The target is a metal-binding protein from Streptomycetaceae.

Target sequence: MGSACALLTLAGCSSGDGTGPATTSASSAATGTSPGGTRIVIENFAFSPANLRVRPGAKVTVVNRDSAAHTVTATGDKVFDTGTIGGGATTTFTAPSTAGSYSYLCTIHPNMKGTLVVT

Starting binder sequence: SRYYRMIKEAAKRLLRRIEENPEKAEDIMIKASKDLYDFLKRQGVSDKRIYEMMDKPYLKVYERIEALQ

A model of the two together, with the target as the first chain:
């Protein structure tokens, strides 16, 4: 079994050379980006990500990369609504305090849709 | 283009409709916008082109709705 080093599977668990872990606290997945996914990007008449998970009451940033104006407007009771976000502009809104799944659209272009998931 | 002129006229009629019924103005706009989009899709106009042509005329309608609130 010697060097089983196990490495026959070479699952890649060791490729690093033992260093690595120092930075692996990992979760680095969120490094350098919006923590917890608090950003909606508008581009090409679409919201990204289509489903965004946020904490209750979080500030959600909306970045409009289109030249067209857009809104982020909850359907139904309209529990959030950014109003007009001009082309190239960035704004924020506050996510609902009640957990749930909230469909939204652009009021100007109502076939543009997304979902805000508050958990 | 001919579609753009039609869209501007639709937006003018929509402005009058929302002013006549301010408490339902957003619902009226959303329905009208979806109906126009669907019509233009049936004419073979691309999604991107439809949205581009609707943008300015329907932004004015939306701004009027905000002013009425």
């Amino acid at each position: 079994m010697g060097s089983a080093c196990a490495l026959l599977t070479l699952a890649g668990c060791s490729s690093g050379d033992g260093t690595g872990p120092a930075t692996t606290s990992a979760s680095s997945a969120a490094t350098g980006t919006s923590p917890g996914g608090t950003r909606i990007v508008i581009e090409n008449f679409a919201f990204s990500p289509a489903n965004l998970r946020v904490r209750p009451g979080a500030k959600v940033t909306v970045v409009n990369r289109d030249s067209a104006a857009h809104t982020v407007t909850a359907t139904g009771d309209k529990v959030f609504d950014t109003g007009t976000i001009g082309g190239g502009a960035t704004t924020t809104f506050t996510a609902p305090s009640t957990a749930g799944s909230y469909s939204y659209l652009c009021t100007i272009h109502p076939n543009m849709k997304g979902t805000l998931v508050v958990t | 283009s001919r579609y753009y002129r039609m869209i501007k006229e639709a937006a003018k009629r929509l402005l009058r409709r929302i002013e006549e019924n301010p408490e339902k103005a957003e619902d009226i706009m959303i329905k009208a916008s979806k109906d126009l989009y669907d019509f233009l899709k049936r004419q073979g106009v691309s999604d991107k082109r439809i949205y581009e042509m609707m943008d300015k005329p329907y932004l004015k309608v939306y701004e009027r709705i905000e002013a009425l609130q």

All structures and effects on binding described here are computed predictions, and none has been measured.

The first mutant changes binder Ile30 to Trp and underperforms the starting sequence in silico. Ile30, in helix 2, rests against target Thr107 and Pro110, whereas the tryptophan lies against Leu105 and Thr107. Nearby, binder Glu26, Met29 and Tyr62 lose their packing with target Lys78, Thr107 and Gly83, respectively. The bulky indole may fit only by shifting its neighbors. The starting design remains the parent sequence, the best so far and the basis for the next edit.

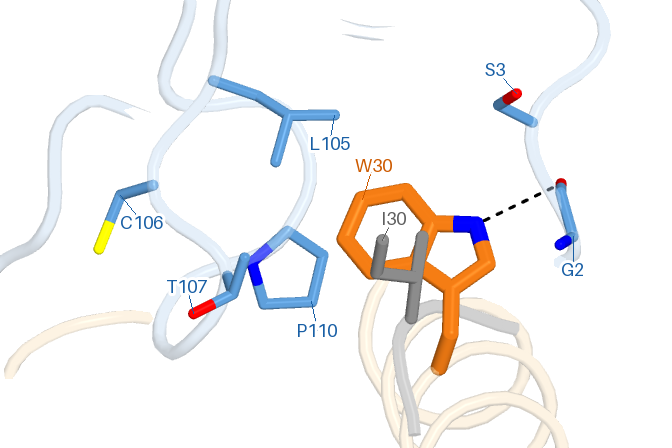
Binder Ile30 to Trp, with the old side chain in gray, the new one in orange and target residues, including Leu105, Thr107 and Pro110, in blue. The close-ups each come from a single predicted structure, whose polar contacts are dashed; the text counts only contacts that most of the models share.

Changing binder Tyr51 to Ile decreases predicted affinity sharply. In the parent sequence, this helix 3 tyrosine sits against target Phe45, His109 and Met112, whose rings and sulfur-containing chain are good partners for an aromatic group. The mutant cannot be placed reliably on the target, so its contacts are unknown. A short, branched side chain probably cannot span the same patch.

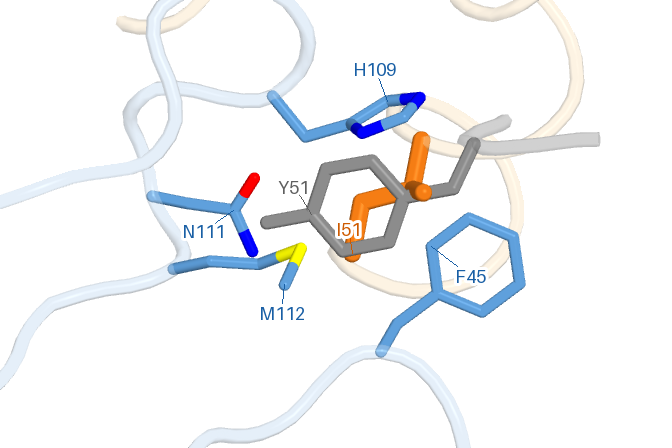
Binder Tyr51 to Ile, with target Phe45, His109, Asn111 and Met112.

The edit of binder Met29 to Val, in helix 2, is disfavored by the calculation. Methionine contacts target Thr107 in the parent sequence, but the valine mutant yields no dependable binding geometry. Valine has less reach and is less suited to a helix, and either property could contribute.

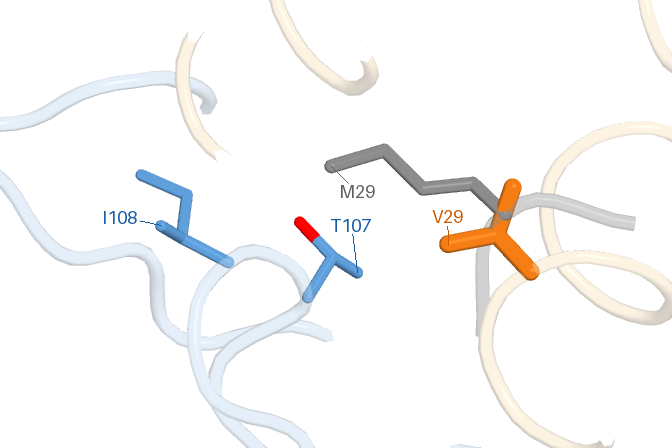
Binder Met29 to Val, with target Thr107 and Ile108.

With binder Asp55 changed to Arg, the mutant underperforms in silico by a wide margin. Asp55 lies one turn along helix 3 from Tyr51 and touches target Ala68. The mutant's placement is uncertain, but a plausible reading is that a long, positively charged side chain is hard to accommodate where the helix approaches this target loop.

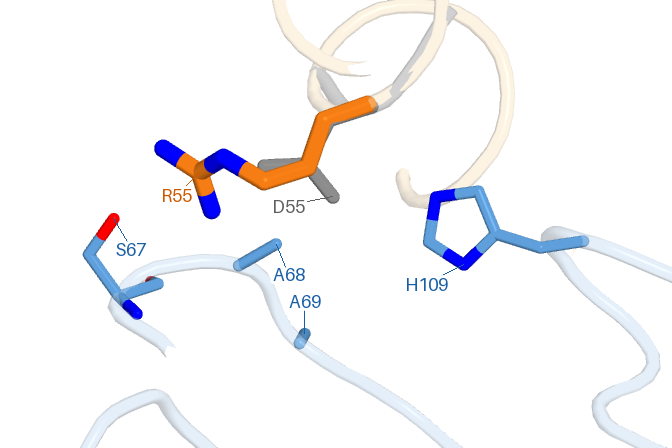
Binder Asp55 to Arg, overlaid on the parent's pose, with target Ser67, Ala68, Ala69 and His109.

Predicted affinity decreases when binder Ile30 is changed to Asp. The aspartate makes no lasting contact in place of those between isoleucine and target Thr107 and Pro110, and binder Glu26 and Met29 no longer lie against target Lys78 and Thr107. Binder Tyr51 gains packing and a hydrogen bond at target Pro110, and Glu26 moves away from the like charge of target Asp81, but these changes do not compensate. Together with the tryptophan result, this suggests that position 30 suits a hydrophobic side chain of moderate size.

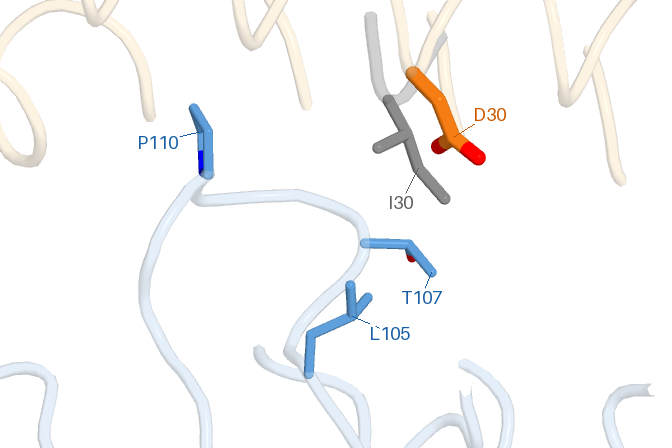
Binder Ile30 to Asp, with target Leu105, Thr107 and Pro110.

Changing binder Val61 to Ile leaves predicted affinity essentially unchanged. Neither side chain at this helix 3 position engages the target consistently. Elsewhere, binder Leu59 picks up target Ile108, while binder Glu26 and Tyr62 give up packing with target Lys78 and Gly83. These shifts appear to be minor or to cancel, and the edit is not kept.

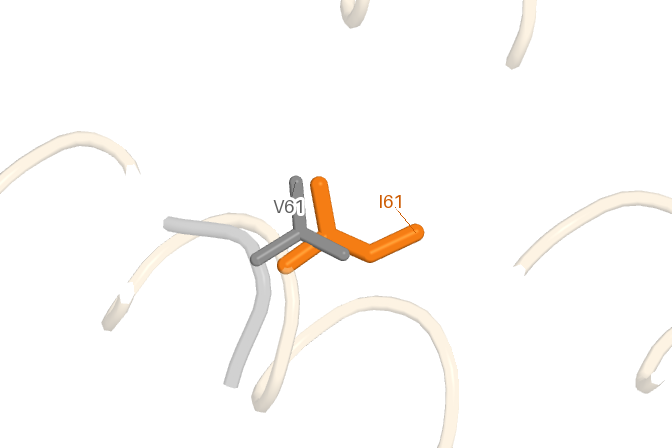
Binder Val61 to Ile, with no target residue near enough to be drawn.

A mutant combining binder Met29 to Glu and Tyr51 to Phe is strongly disfavored by the calculation. The first edit puts a charge where methionine meets target Thr107. The second removes the hydroxyl from the ring that meets target Phe45, His109 and Met112. No trustworthy arrangement of the complex emerges, and because the edits come together, the result does not show that the hydroxyl itself is required.

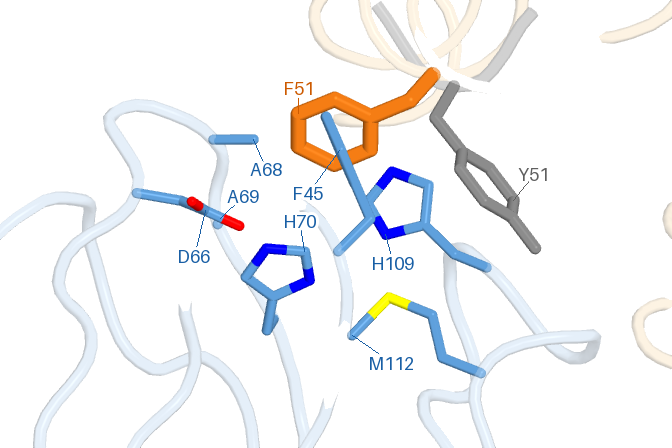
Binder Tyr51 to Phe, overlaid on the parent's pose, with target residues including Phe45, His70, His109 and Met112.

The pair of binder edits Tyr51 to Arg and Gln69 to Arg underperforms in silico. Arg51 retains target Phe45 but loses His109 and Met112. At the binder's C terminus, where Gln69 only grazes target Lys78, Arg69 forms a salt bridge with target Asp81, and binder Tyr62 gains a hydrogen bond to the same aspartate. The new polar contacts seem insufficient to offset the reduced packing at position 51, although neither edit is tested alone.

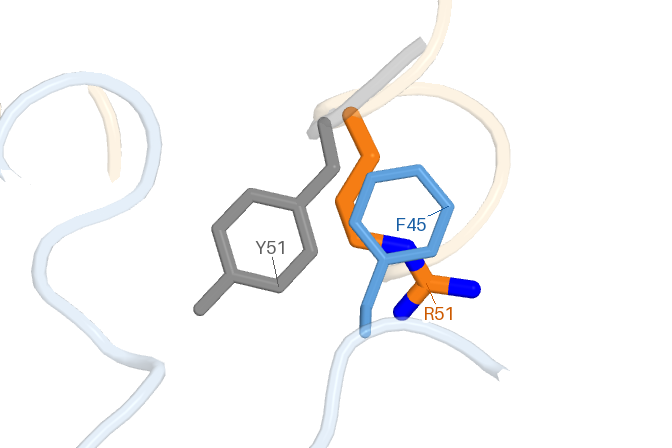
Binder Tyr51 to Arg beside target Phe45, with the parent binder overlaid on the mutant's pose.

Binder Glu26 to Met together with Lys48 to Arg is neither favored nor disfavored by the calculation. Glu26, in helix 2, has a mixed environment, forming a salt bridge with target Lys78 while lying near the negative charge of target Asp81. Methionine gives up both the attraction and the repulsion and settles against target Thr107, which binder Met29 releases. Arg48, in helix 3, only brushes target Asn44, where lysine has no stable contact. Gains and losses may balance, and the parent sequence is retained.

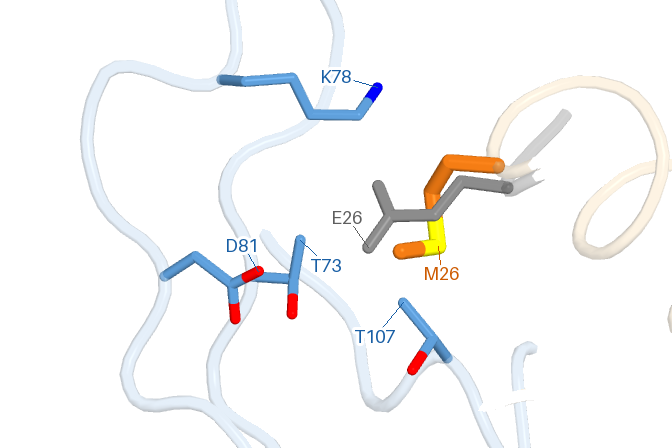
Binder Glu26 to Met, with target Thr73, Lys78, Asp81 and Thr107.

Combining binder Glu26 to Phe with Met29 to Lys decreases predicted affinity. The edits remove the carboxylate that pairs with target Lys78 and put a charged residue in place of the methionine beside target Thr107. The mutant's position on the target is too uncertain to reveal new contacts or to assign the loss to either edit.

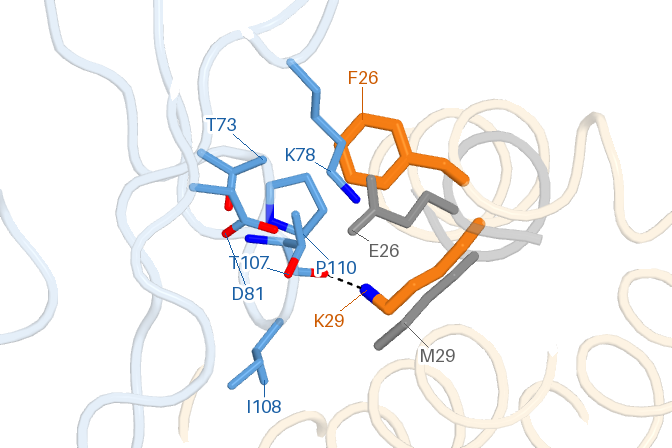
Binder Glu26 to Phe and Met29 to Lys, with target residues including Lys78, Asp81, Thr107 and Ile108.

Changing binder Tyr62 to Arg increases predicted affinity greatly. The tyrosine, in helix 3, lies across target Thr71, Gly83, Thr84, Thr107 and Ile108. Arginine keeps the packing with Thr71 and Ile108 and adds a salt bridge to target Asp81 and a hydrogen bond to target Thr107. Its aliphatic stem probably replaces part of the ring's surface, while its guanidinium group complements an acidic, hydroxyl-rich site. This mutant becomes the parent sequence.

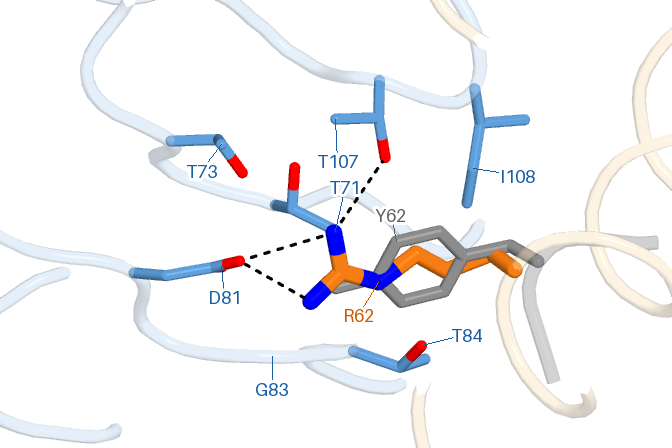
Binder Tyr62 to Arg, with target residues including Thr71, Asp81, Thr107 and Ile108.

The mutant carrying binder Glu26 to Leu far outperforms this new parent in silico. Leucine gives up the salt bridge to target Lys78, removes the negative charge near target Asp81 and rests against target Thr73, to which binder Arg62 now also donates a hydrogen bond. Charge removal alone is an incomplete explanation, since the earlier double mutants with Met26 or Phe26 bring no gain. The benefit may depend on leucine's shape or on having Arg62 alongside. Leu26 is carried forward with Arg62.

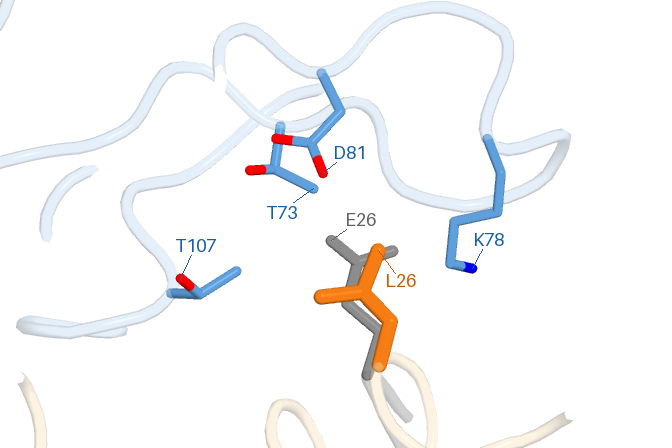
Binder Glu26 to Leu, with target Thr73, Lys78, Asp81 and Thr107.

Binder Asp27 to Glu and Ser33 to Phe, both in helix 2, are together heavily disfavored by the calculation. Asp27 forms a salt bridge with target Lys78 in the parent sequence, and the longer glutamate does not maintain it. Phe33 extends serine's contact with target Pro110 to Ile108 and His109, and binder Leu26 gains target Lys78 and Thr107. However, binder Met29 and Lys34 lose target Thr107 and Pro110, and binder Tyr51 loses a hydrogen bond to the backbone of target Asn111. The large ring may wedge the surfaces apart, but the lost salt bridge could matter as much.

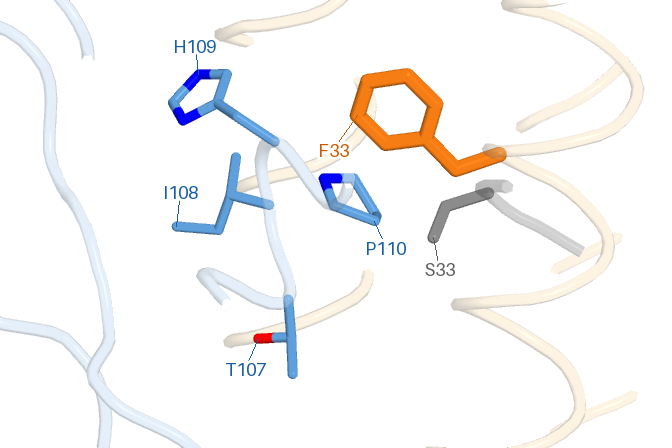
Binder Ser33 to Phe, with target Thr107, Ile108, His109 and Pro110.

When binder Lys34 to Glu is paired with the reversion of Arg62 to Tyr, predicted affinity decreases steeply. Glu34 stays against target Pro110 and adds a salt bridge to target Lys113. Tyr62 hydrogen bonds to target Asp81 but lacks arginine's salt bridge there and its hydrogen bonds to target Thr73 and Thr107. Binder Glu66 also loses contact with target Thr84. Given the earlier single edit at position 62, the reversion is the likely main cause, though the effect of Glu34 is not separated.

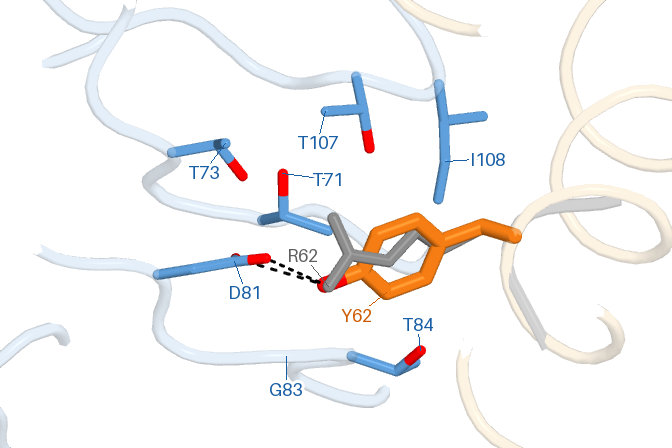
Binder Arg62 to Tyr, with target residues including Thr71, Thr73, Asp81 and Thr107.

A mutant with binder Ser33 to Gly and Asp55 to Ser is favored by the calculation. Gly33 only skims target Pro110 and Asn111, whereas serine sits against Pro110. Ser55 preserves the hydrogen bond that Asp55 makes to target His109 in the current parent. Around them, binder Leu26 gains target Lys78, binder Glu52 gains target Phe45, and the backbone of binder Tyr51 hydrogen bonds to His109. Tyr51 loses a hydrogen bond to the backbone of target Met112, and binder Glu66 loses its packing with target Thr84. Smaller side chains may let the helices settle more comfortably, but neither edit can be credited alone. Both enter the parent sequence.

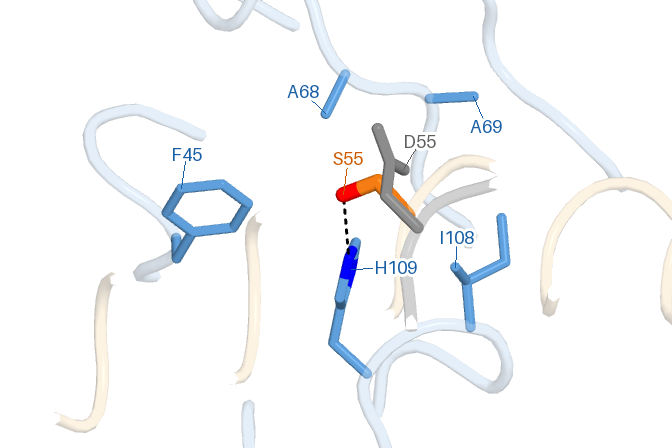
Binder Asp55 to Ser, with target Phe45, Ala68, Ala69, Ile108 and His109.

Binder Glu52 to Phe with Leu59 to Val, both in helix 3, performs about as well as the parent sequence in silico. Phe52 makes only marginal contact with target Phe45, less than glutamate does, so the added ring brings no evident stacking. Val59 keeps target Ile108 but no longer reaches Ala69, while binder Met29 gains Ile108. The pair appears to be tolerated and is not adopted.

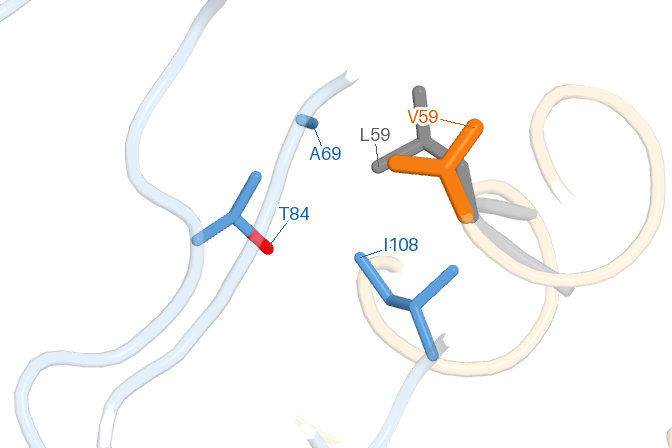
Binder Leu59 to Val, with target Ala69, Thr84 and Ile108.

Changing binder Ser55 to Tyr decreases predicted affinity. The tyrosine spreads over target Ala68, Ala69, Ile108 and His109 and hydrogen bonds to the Ala69 backbone, and binder Glu66 regains target Thr84. In exchange, target His109 loses its hydrogen bonds with binder Ser55 and the Tyr51 backbone, and binder Glu52 and Leu59 separate from target Phe45 and Ala69. As with arginine at this position, size is a likely problem, with the ring making its own contacts at its neighbors' expense. Ser55 is retained.

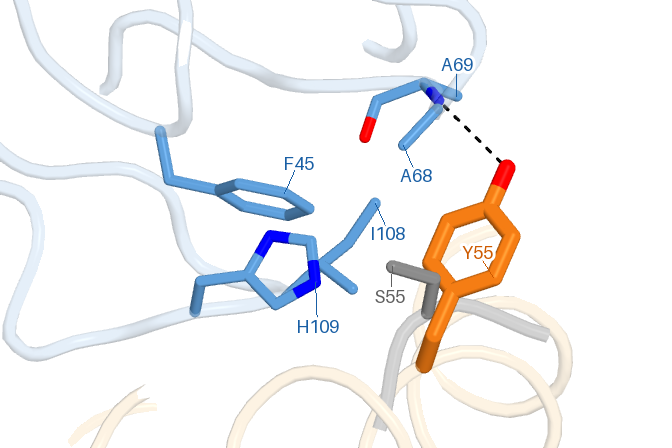
Binder Ser55 to Tyr, with target Phe45, Ala68, Ala69, Ile108 and His109.

The best design overall carries Glu26 to Leu, Ser33 to Gly, Asp55 to Ser and Tyr62 to Arg. It far outperforms the starting sequence in silico, and its interface is predicted with confidence.

Final binder sequence: SRYYRMIKEAAKRLLRRIEENPEKALDIMIKAGKDLYDFLKRQGVSDKRIYEMMSKPYLKVRERIEALQ

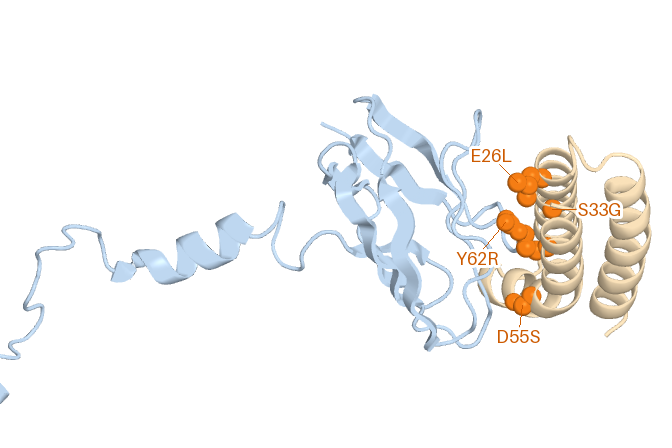
The whole final complex, with the target in pale blue, the binder in pale orange and the side chains that differ from the start as orange spheres.

The predictions favor a binder that lays helices 2 and 3 along the target loop from Thr107 to Met112 and complements the neighboring site around target Asp81. The largest gains come from arginine at binder position 62, which pairs with Asp81 and hydrogen bonds to target Thr73 and Thr107, and from leucine in place of the nearby glutamate at binder position 26. In the final model, binder Asp27 supplies the salt bridge to target Lys78, and binder Glu66 hydrogen bonds to target Thr84. At the other end of the interface, tyrosine is the preferred residue of those tried at binder position 51, covering target Phe45, His109, Asn111 and Met112. Between these sites, the predictions favor medium-sized hydrophobic side chains, Met29 and Ile30, against target Thr107, while binder Tyr58 and Leu59 cover target Ile108. Small residues are favored jointly at binder positions 33 and 55, with a hydrogen bond from 55 to target His109.

The predictions disfavor large side chains at binder position 55, a bulky or acidic residue at 30, shortening Met29 to valine, and replacing Tyr51 or Arg62. Charge at position 29 and bulk at 33 are also suspect, although they appear only in double mutants. On this target, an added contact tends not to raise predicted affinity when it displaces the contacts around it.